Interviewer: What surface of the target does this binder cover?

Designer: Mainly two stretches of a lipid/polyisoprenoid-binding YceI-like domain-containing protein from Hymenobacteraceae. One is a loop, and the other mixes loop with a little helix. The binder is a 92-residue minibinder. Every structure and every effect on binding discussed here is a computed prediction, not a measurement.

Interviewer: The target sequence is: MKTLFTLLLLFLLLAARPATDTYQINPTASRVTWTGYAEVGSYAPSGTVQLRQGQFAYDGRTLRAGRFEFDMRTIEQEQVQLAEHLRGPDFFDVARYPTAVFVLREVRAGRASGQLTLRGVTRPVQFPLTLTPLPGGQLRATGTVTLDRTQFGINHNSSSFFQNLGSYAIRNEFTLAFEVVAARR

The starting binder, our first incumbent, is: DSSELIKDLLDKIDPNVEFFFVHKVKDGPDEVYIFFKKGTELTEELMLKVAKKIKKEIGDDSPQTFYFFSGDSTVYSYSDDGDGKFKAYKKK

Here is the predicted structure of the unmutated complex.
């Protein structure tokens, strides 16, 4: 009887797996800030883009998988002409590609890895990720990712007034700083 | 009509200038970013003339750093309180 109970208890411990819960992003509590950098000088234009929706699996320790949708039509900047250029066909072309998608594959040692589809082009991305528990069983995920716009085909000169800002006036690298707030679904 | 006012300002400066803007810098010279129409050859004579005309039109005698873009991979800079030399930067 003791041997059977010991084997049953060991089986129950070996069969136990950490549960994963699905977390739903709160778009209005979340923030994504992009920053570009002038090729020379200190000019670093920044603005926002909104998460439309997203969800991820959380095991109580880290993120396992996730999908995050960005509404590229919401790209904003205080200079209207710059915002219009970024949304235009020579940059993000949001009329043709209104959604960017990040698919999270894993988080290992505090680094997230996954694939970003931006302007119809899919590339692997990796970046540090910080998780912070919030009141009410919420999570906040924060981090900064550096991207090269030329890897997404954003390197074409155009005839518009602002084409020089995007092609030779602005560095290829830009950053996204994100603060994603989510709750268990 | 604000587009006509911008065109009139740019024509006073130089017909080869597509637009410019001033980036205010807290602890240093302000930065003036000048964009020329595609295919414009950026000579030191043209760039210096444009920088002086912009400075006159904005009414600012303080030191400024000027950056010049023509749509090719080379960007030029000039500091009006510097050594009088243009610097060239080539985009990778």
């Amino acid at each position: 009887m003791k041997t059977l109970f010991t084997l049953l208890l060991l089986f129950l411990l070996l069969a136990a797996r950490p549960a994963t819960d699905t977390y739903q992003i709160n778009p209005t509590a979340s923030r994504v800030t992009w920053t570009g950098y002038a090729e020379v000088g200190s000019y670093a234009p920044s603005g926002t883009v909104q998460l439309r929706q997203g969800q991820f699996a959380y095991d109580g320790r880290t993120l396992r998988a996730g999908r995050f949708e960005f509404d590229m039509r919401t790209i904003e900047q205080e200079q209207v002409q710059l915002a219009e250029h970024l949304r235009g066909p020579d940059f993000f072309d949001v009329a043709r590609y209104p959604t960017a998608v990040f698919v999270l594959r894993e988080v290992r040692a505090g680094r997230a890895s996954g694939q970003l589809t931006l302007r119809g082009v899919t590339r692997p991305v990796q970046f540090p990720l910080t998780l912070t528990p919030l009141p009410g069983g919420q999570l906040r995920a924060t981090g900064t990712v550096t991207l090269d716009r030329t890897q997404f085909g954003i390197n074409h000169n155009s005839s518009s007034f602002f084409q020089n800002l995007g092609s030779y006036a602005i560095r290829n690298e830009f950053t996204l700083a994100f603060e994603v707030v989510a709750a268990r679904r | 009509d604000s587009s006509e006012l911008i065109k009139d300002l740019l024509d006073k400066i130089d017909p080869n200038v597509e637009f410019f803007f001033v980036h205010k810098v807290k602890d240093g010279p302000d930065e003036v970013y000048i964009f020329f129409k595609k295919g414009t050859e950026l000579t030191e004579e043209l760039m210096l003339k444009v920088a002086k005309k912009i400075k006159k039109e904005i009414g600012d005698d303080s030191p400024q750093t000027f950056y010049f873009f023509s749509g090719d991979s080379t960007v030029y800079s000039y500091s009006d309180d510097g050594d009088g030399k243009f610097k060239a930067y080539k985009k990778k």

Each mutant is compared with the incumbent, the best design so far. Is complex formation favoured or disfavoured by the binder swap E31→R?

Designer: Strongly disfavoured, in the prediction. E31, on the binder's second strand, lies against target G41 and S42 and hydrogen-bonds to both the side chain and backbone of S42. With arginine, no reliable bound arrangement emerges. A longer, positive side chain probably cannot replace glutamate as a hydrogen-bond acceptor.

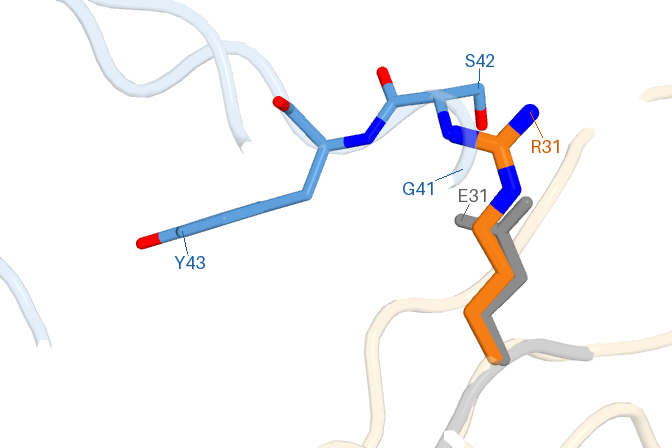
E31→R overlaid on the incumbent's pose beside target G41, S42 and Y43, with the old side chain gray, the new one orange and target residues blue. These views use one predicted model apiece and draw its polar contacts as dashes; the text follows the consensus of the predictions, so the two can differ.

Interviewer: Tell me what Y33→R does to affinity for the target.

Designer: It sharply lowers predicted affinity. Y33, also on the second strand, rests against target A38 and Y43 and hydrogen-bonds to the backbone of target V40 and Y43. The mutant cannot be placed with confidence. Arginine can donate hydrogen bonds, but presumably misses the fit of a rigid ring tipped with a hydroxyl.

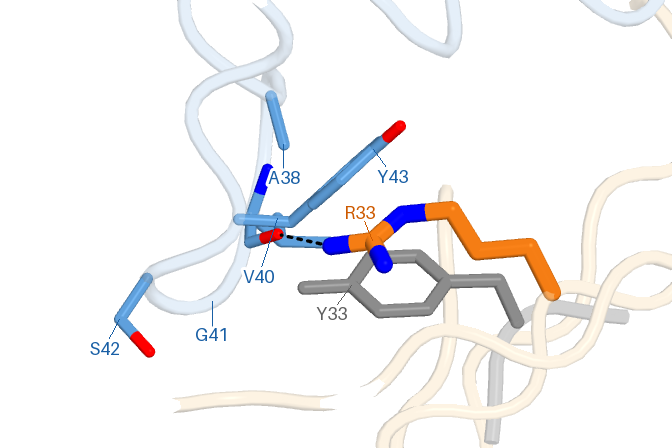
Y33→R beside target A38 and V40 through Y43.

Interviewer: Does the E31→Y mutant enhance binding?

Designer: No, it greatly reduces modelled binding, leaving no dependable complex to inspect. Tyrosine has a polar tip, but its bulky ring probably cannot reproduce glutamate's hydrogen bonds with target S42.

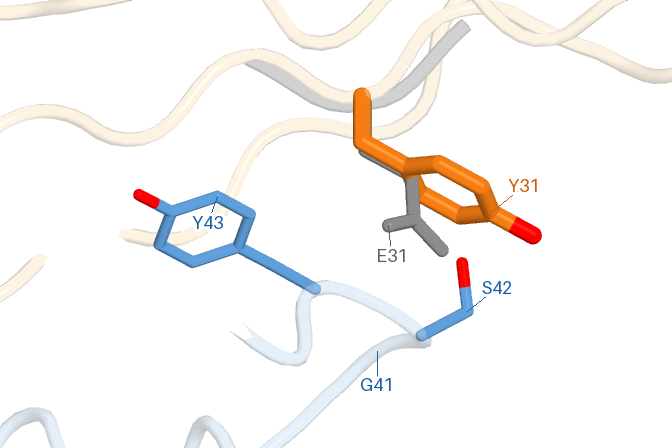
E31→Y overlaid on the incumbent's pose, with target G41, S42 and Y43.

Interviewer: Does S73→G help or hurt?

Designer: It helps predicted binding, and this mutant becomes the incumbent. Position 73 is in a binder loop and only grazes target Y168, whether serine or glycine. The gain appears elsewhere, as a hydrogen bond from binder K91 to target N172. Glycine allows backbone angles that other residues resist, so it may let the loop settle better, though the local contacts don't explain the result.

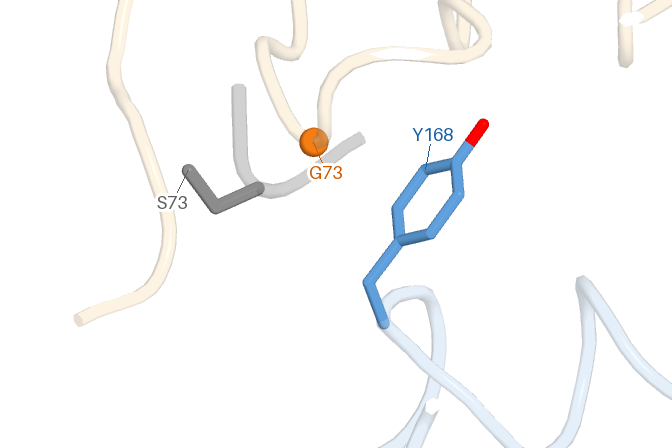
S73→G next to target Y168.

Interviewer: Does F21→Q weaken or strengthen binding?

Designer: It is predicted to weaken binding severely. F21, on the binder's first strand, leans against target Y43, and the glutamine mutant has no convincing placement. The likely cost is trading a broad, nonpolar ring for a flexible amide that prefers water or hydrogen-bond partners.

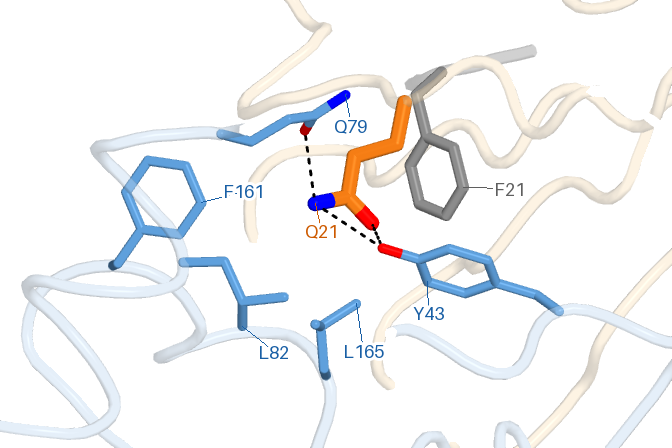
F21→Q among target Y43, Q79, L82, F161 and L165.

Interviewer: Is complex formation favoured or disfavoured by F69→L?

Designer: Disfavoured, as computed. In the incumbent, F69 on the third strand touches target Y168 and A169. Leucine keeps only the contact with A169, and binder Y33 also loses a hydrogen bond to the backbone of target S42. Being hydrophobic seems insufficient here without the ring's reach.

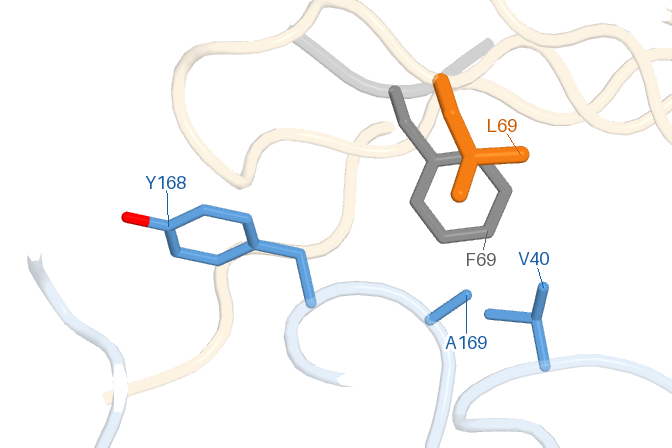
F69→L with target V40, Y168 and A169.

Interviewer: Tell me what E18→W/E31→A/F69→Y does to affinity.

Designer: It lowers expected affinity drastically. In the incumbent, E18 on the first strand contacts target F161, E31 bonds to target S42, and F69 covers target Y168 and A169. The mutant gives no trustworthy complex. Alanine's lack of a hydrogen-bonding side chain makes it a suspect, but these swaps cannot be judged separately.

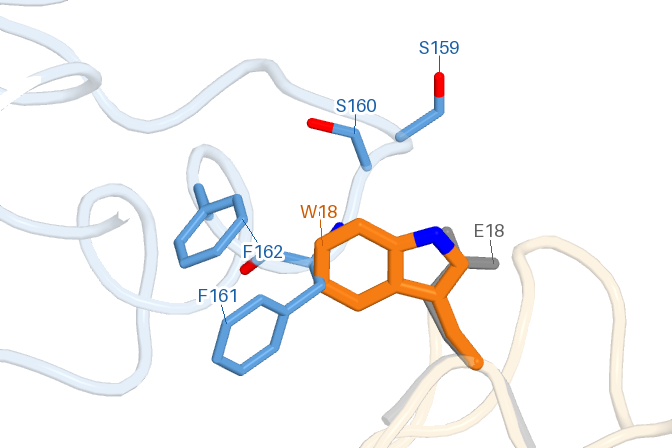
E18→W overlaid on the incumbent's pose, near target S159 through F162.

Interviewer: Does the E18→K mutant enhance binding?

Designer: No, it reduces predicted binding. Where glutamate lies against target F161, lysine only brushes target N164, and neighbouring binder F19 loses its own contact with target F161. Reversing the charge may shift this edge of the interface, although no salt bridge is seen to break.

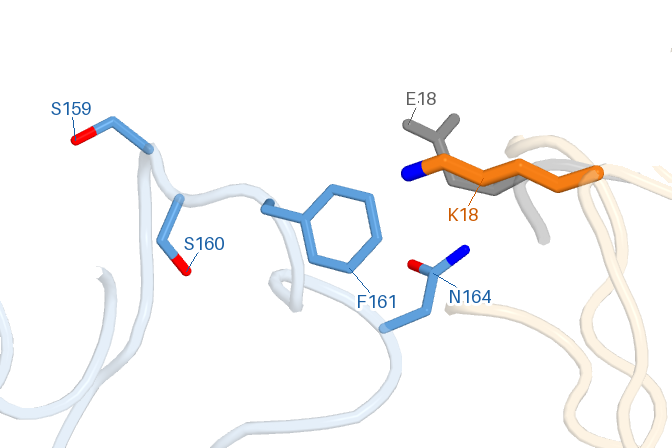
E18→K with target S159, S160, F161 and N164.

Interviewer: Does Y33→L help or hurt?

Designer: It hurts badly in the prediction, and the binder's position becomes uncertain. The incumbent's tyrosine hydrogen-bonds to the backbone of target V40, S42 and Y43 while lying against Y43. Leucine offers nonpolar bulk with neither ring nor hydroxyl, which apparently falls short against exposed loop backbone.

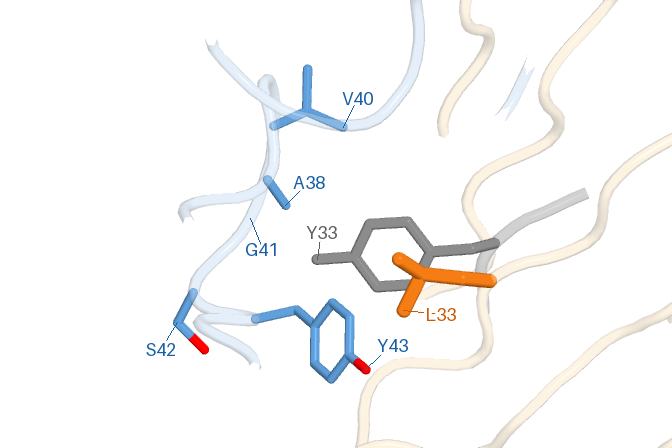
Y33→L facing target A38 and V40 through Y43.

Interviewer: Does E31→H weaken or strengthen binding?

Designer: It weakens computed binding greatly, with no reliable docked arrangement. Histidine can accept a hydrogen bond, but lacks glutamate's two oxygens and negative charge. Together with arginine and tyrosine, it suggests that target S42 suits a carboxylate more than polar groups in general.

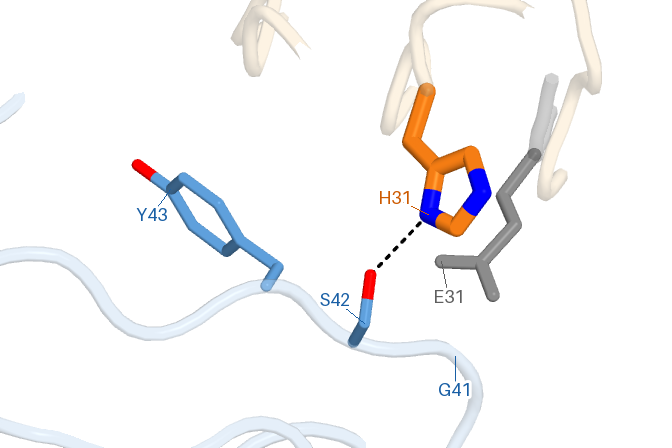
E31→H beside target G41, S42 and Y43.

Interviewer: Is complex formation favoured or disfavoured by Y67→V/Y89→W/K91→N?

Designer: Heavily disfavoured, according to the prediction, with no credible complex. Binder Y67, on the third strand, covers target V40 and G41, and Y89, on the fifth, also meets target V40. The binder's loop residue K91 lies along target E39 and Y168 and hydrogen-bonds to target N172 and the backbone of S167 and I170.

Valine and asparagine shorten the reach, while tryptophan adds bulk, and any of them could be responsible. Removing lysine might ease repulsion from nearby target R149, but any such relief doesn't rescue the combination.

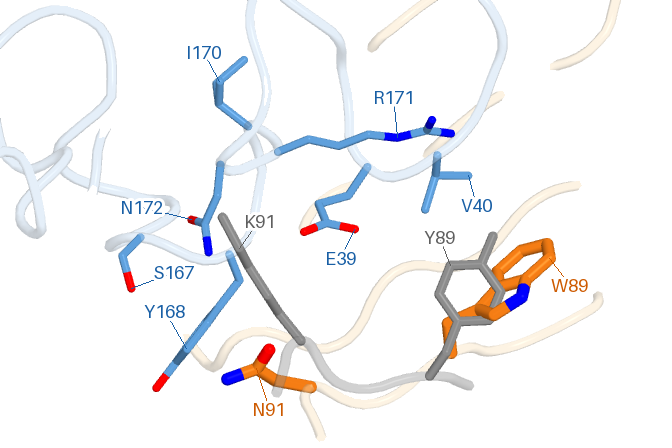
K91→N and Y89→W with target E39, V40, S167, Y168, I170 and N172.

Interviewer: Tell me what H23→Y does to affinity.

Designer: It lowers modelled affinity. H23, on the binder's first strand, hydrogen-bonds to target S42 and touches target Y43. Tyrosine touches both but makes no such bond, and binder E18 loses contact with target F161. The larger ring may nudge the strand out of its preferred position.

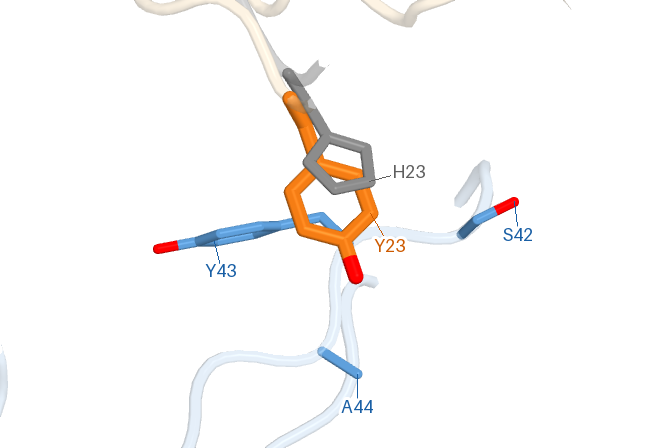
H23→Y against target S42, Y43 and A44.

Interviewer: Does the E18→F/E31→Q/F69→W mutant enhance binding?

Designer: No, predicted binding falls steeply, and the new contacts are too uncertain to read. Glutamine keeps roughly glutamate's shape opposite target S42, but exchanges an accepting oxygen for a donor and drops the charge. The other swaps enlarge the side chains that faced target F161, Y168 and A169. Altered hydrogen bonding and crowding are both plausible, and this mutant doesn't separate them.

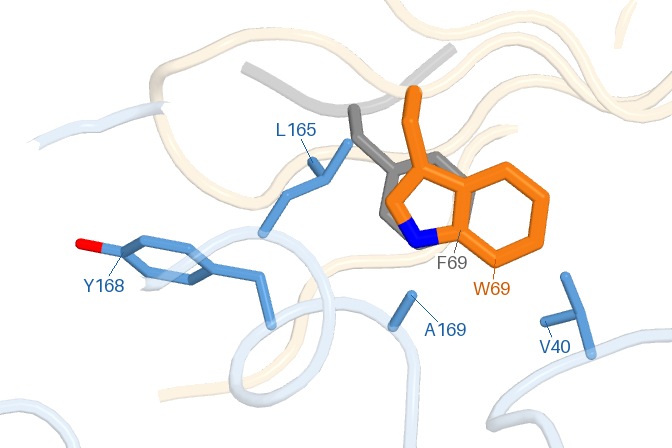
F69→W among target V40, L165, Y168 and A169.

Interviewer: Does E18→A/S70→W/G73→M help or hurt?

Designer: It hurts expected binding. Binder A18 gives up target F161 and only skims target N164. In the binder's loop, S70 has a backbone hydrogen bond to target Y168, whereas W70 makes no consistent contact. Binder M73 does settle against target Y168, but the bond from binder K91 to target N172 disappears. The added packing seems not to repay the losses, though no single swap can be blamed.

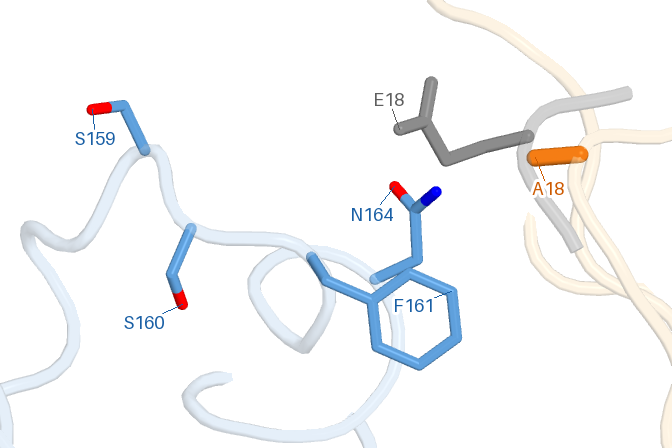
E18→A near target S159, S160, F161 and N164.

Interviewer: Does Y33→M weaken or strengthen binding?

Designer: It weakens predicted binding by a wide margin, and no clear binding mode remains. Methionine can mould itself to a surface, but has no hydroxyl for the backbone of the target loop. Arginine and leucine fare similarly, so tyrosine's ring and hydroxyl probably work together. The incumbent still carries only S73→G.

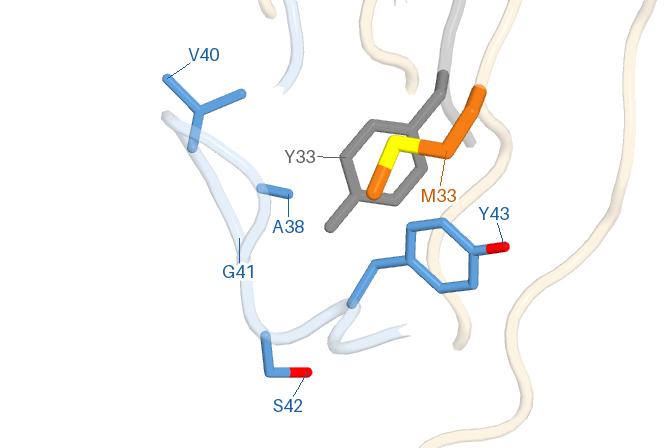
Y33→M alongside target A38 and V40 through Y43.

Interviewer: Is complex formation favoured or disfavoured by V75→I?

Designer: Favoured, in the prediction, so it joins S73→G in the incumbent. On the binder's fourth strand, valine contacts only target V40. Isoleucine keeps that contact and also reaches target E39 and Y168. Its extra carbon appears to fill space between the two target stretches while preserving the branched shape that suits a strand.

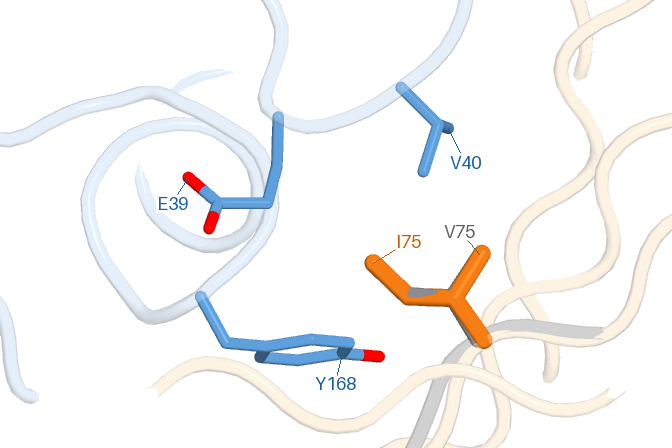
V75→I with target E39, V40 and Y168.

Interviewer: Tell me what D1→M/S3→I/I6→Y does to affinity.

Designer: It raises predicted affinity, and all three swaps are kept. Beforehand, none of these positions in the binder's N-terminal loop holds a lasting target contact. Now M1 rests on target Y43 and A44, and I3 on target Y43 and Q79, while Y6 still makes no consistent contact.

Elsewhere, binder H23 trades its hydrogen bond to target S42 for packing, and binder Y33 regains target A38 while losing its bond to the S42 backbone. Added nonpolar cover around target Y43 plausibly outweighs those losses, but the credit belongs to the swaps as a set.

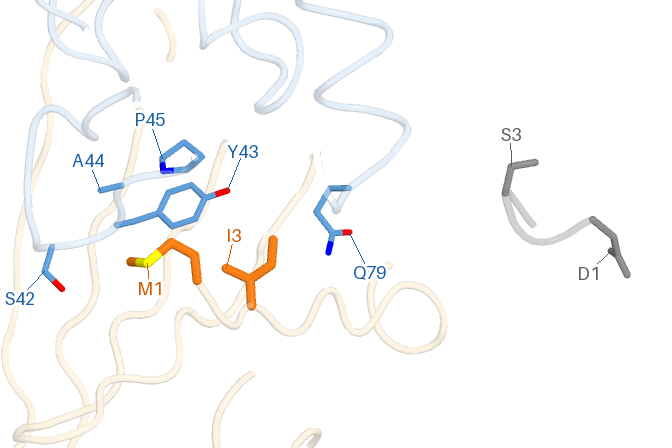
D1→M and S3→I, with the old binder overlaid on the new pose, near target S42 through P45 and Q79.

Interviewer: Which design ranks highest overall?

Designer: The one carrying D1→M/S3→I/I6→Y/S73→G/V75→I. Its predicted binding is far better than the starting binder's, and its interface is modelled with confidence.

Its sequence is: MSIELYKDLLDKIDPNVEFFFVHKVKDGPDEVYIFFKKGTELTEELMLKVAKKIKKEIGDDSPQTFYFFSGDGTIYSYSDDGDGKFKAYKKK

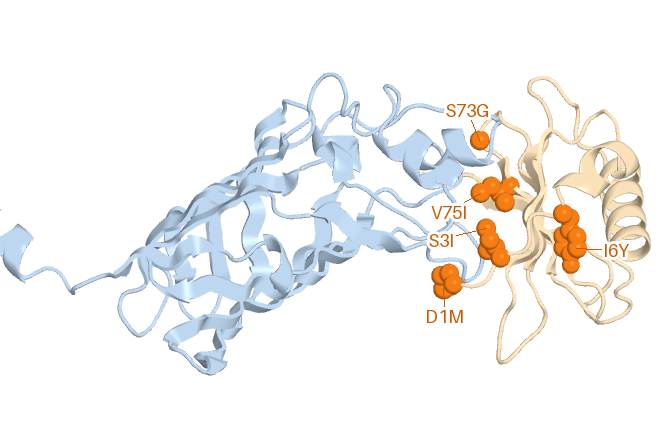
The whole final complex, with the target pale blue, the binder pale orange and side chains that differ from the start as orange spheres.

Interviewer: What does this target want from a binder?

Designer: The predictions favour precise hydrogen bonding to the target loop from V40 to Y43, supplied by glutamate at binder position 31 and tyrosine at 33. Every tested replacement of either ranks far lower. Around those bonds they favour nonpolar cover: binder F21 on target Y43, F69 on target Y168 and A169, and I75 spanning target E39, V40 and Y168. Glycine is preferred at binder position 73, as is a more hydrophobic N-terminus reaching target Y43.

They also favour keeping binder E18 and H23, along with Y67, Y89 and K91, though the evidence for those last three is collective. What to avoid, on these predictions, is a positive charge at binder position 18, 31 or 33, a larger ring at 23, or the loss of the ring at 21 or 69. Extra bulk looks most useful where it reaches more of the target while leaving binder E31 and Y33 bonded to the loop.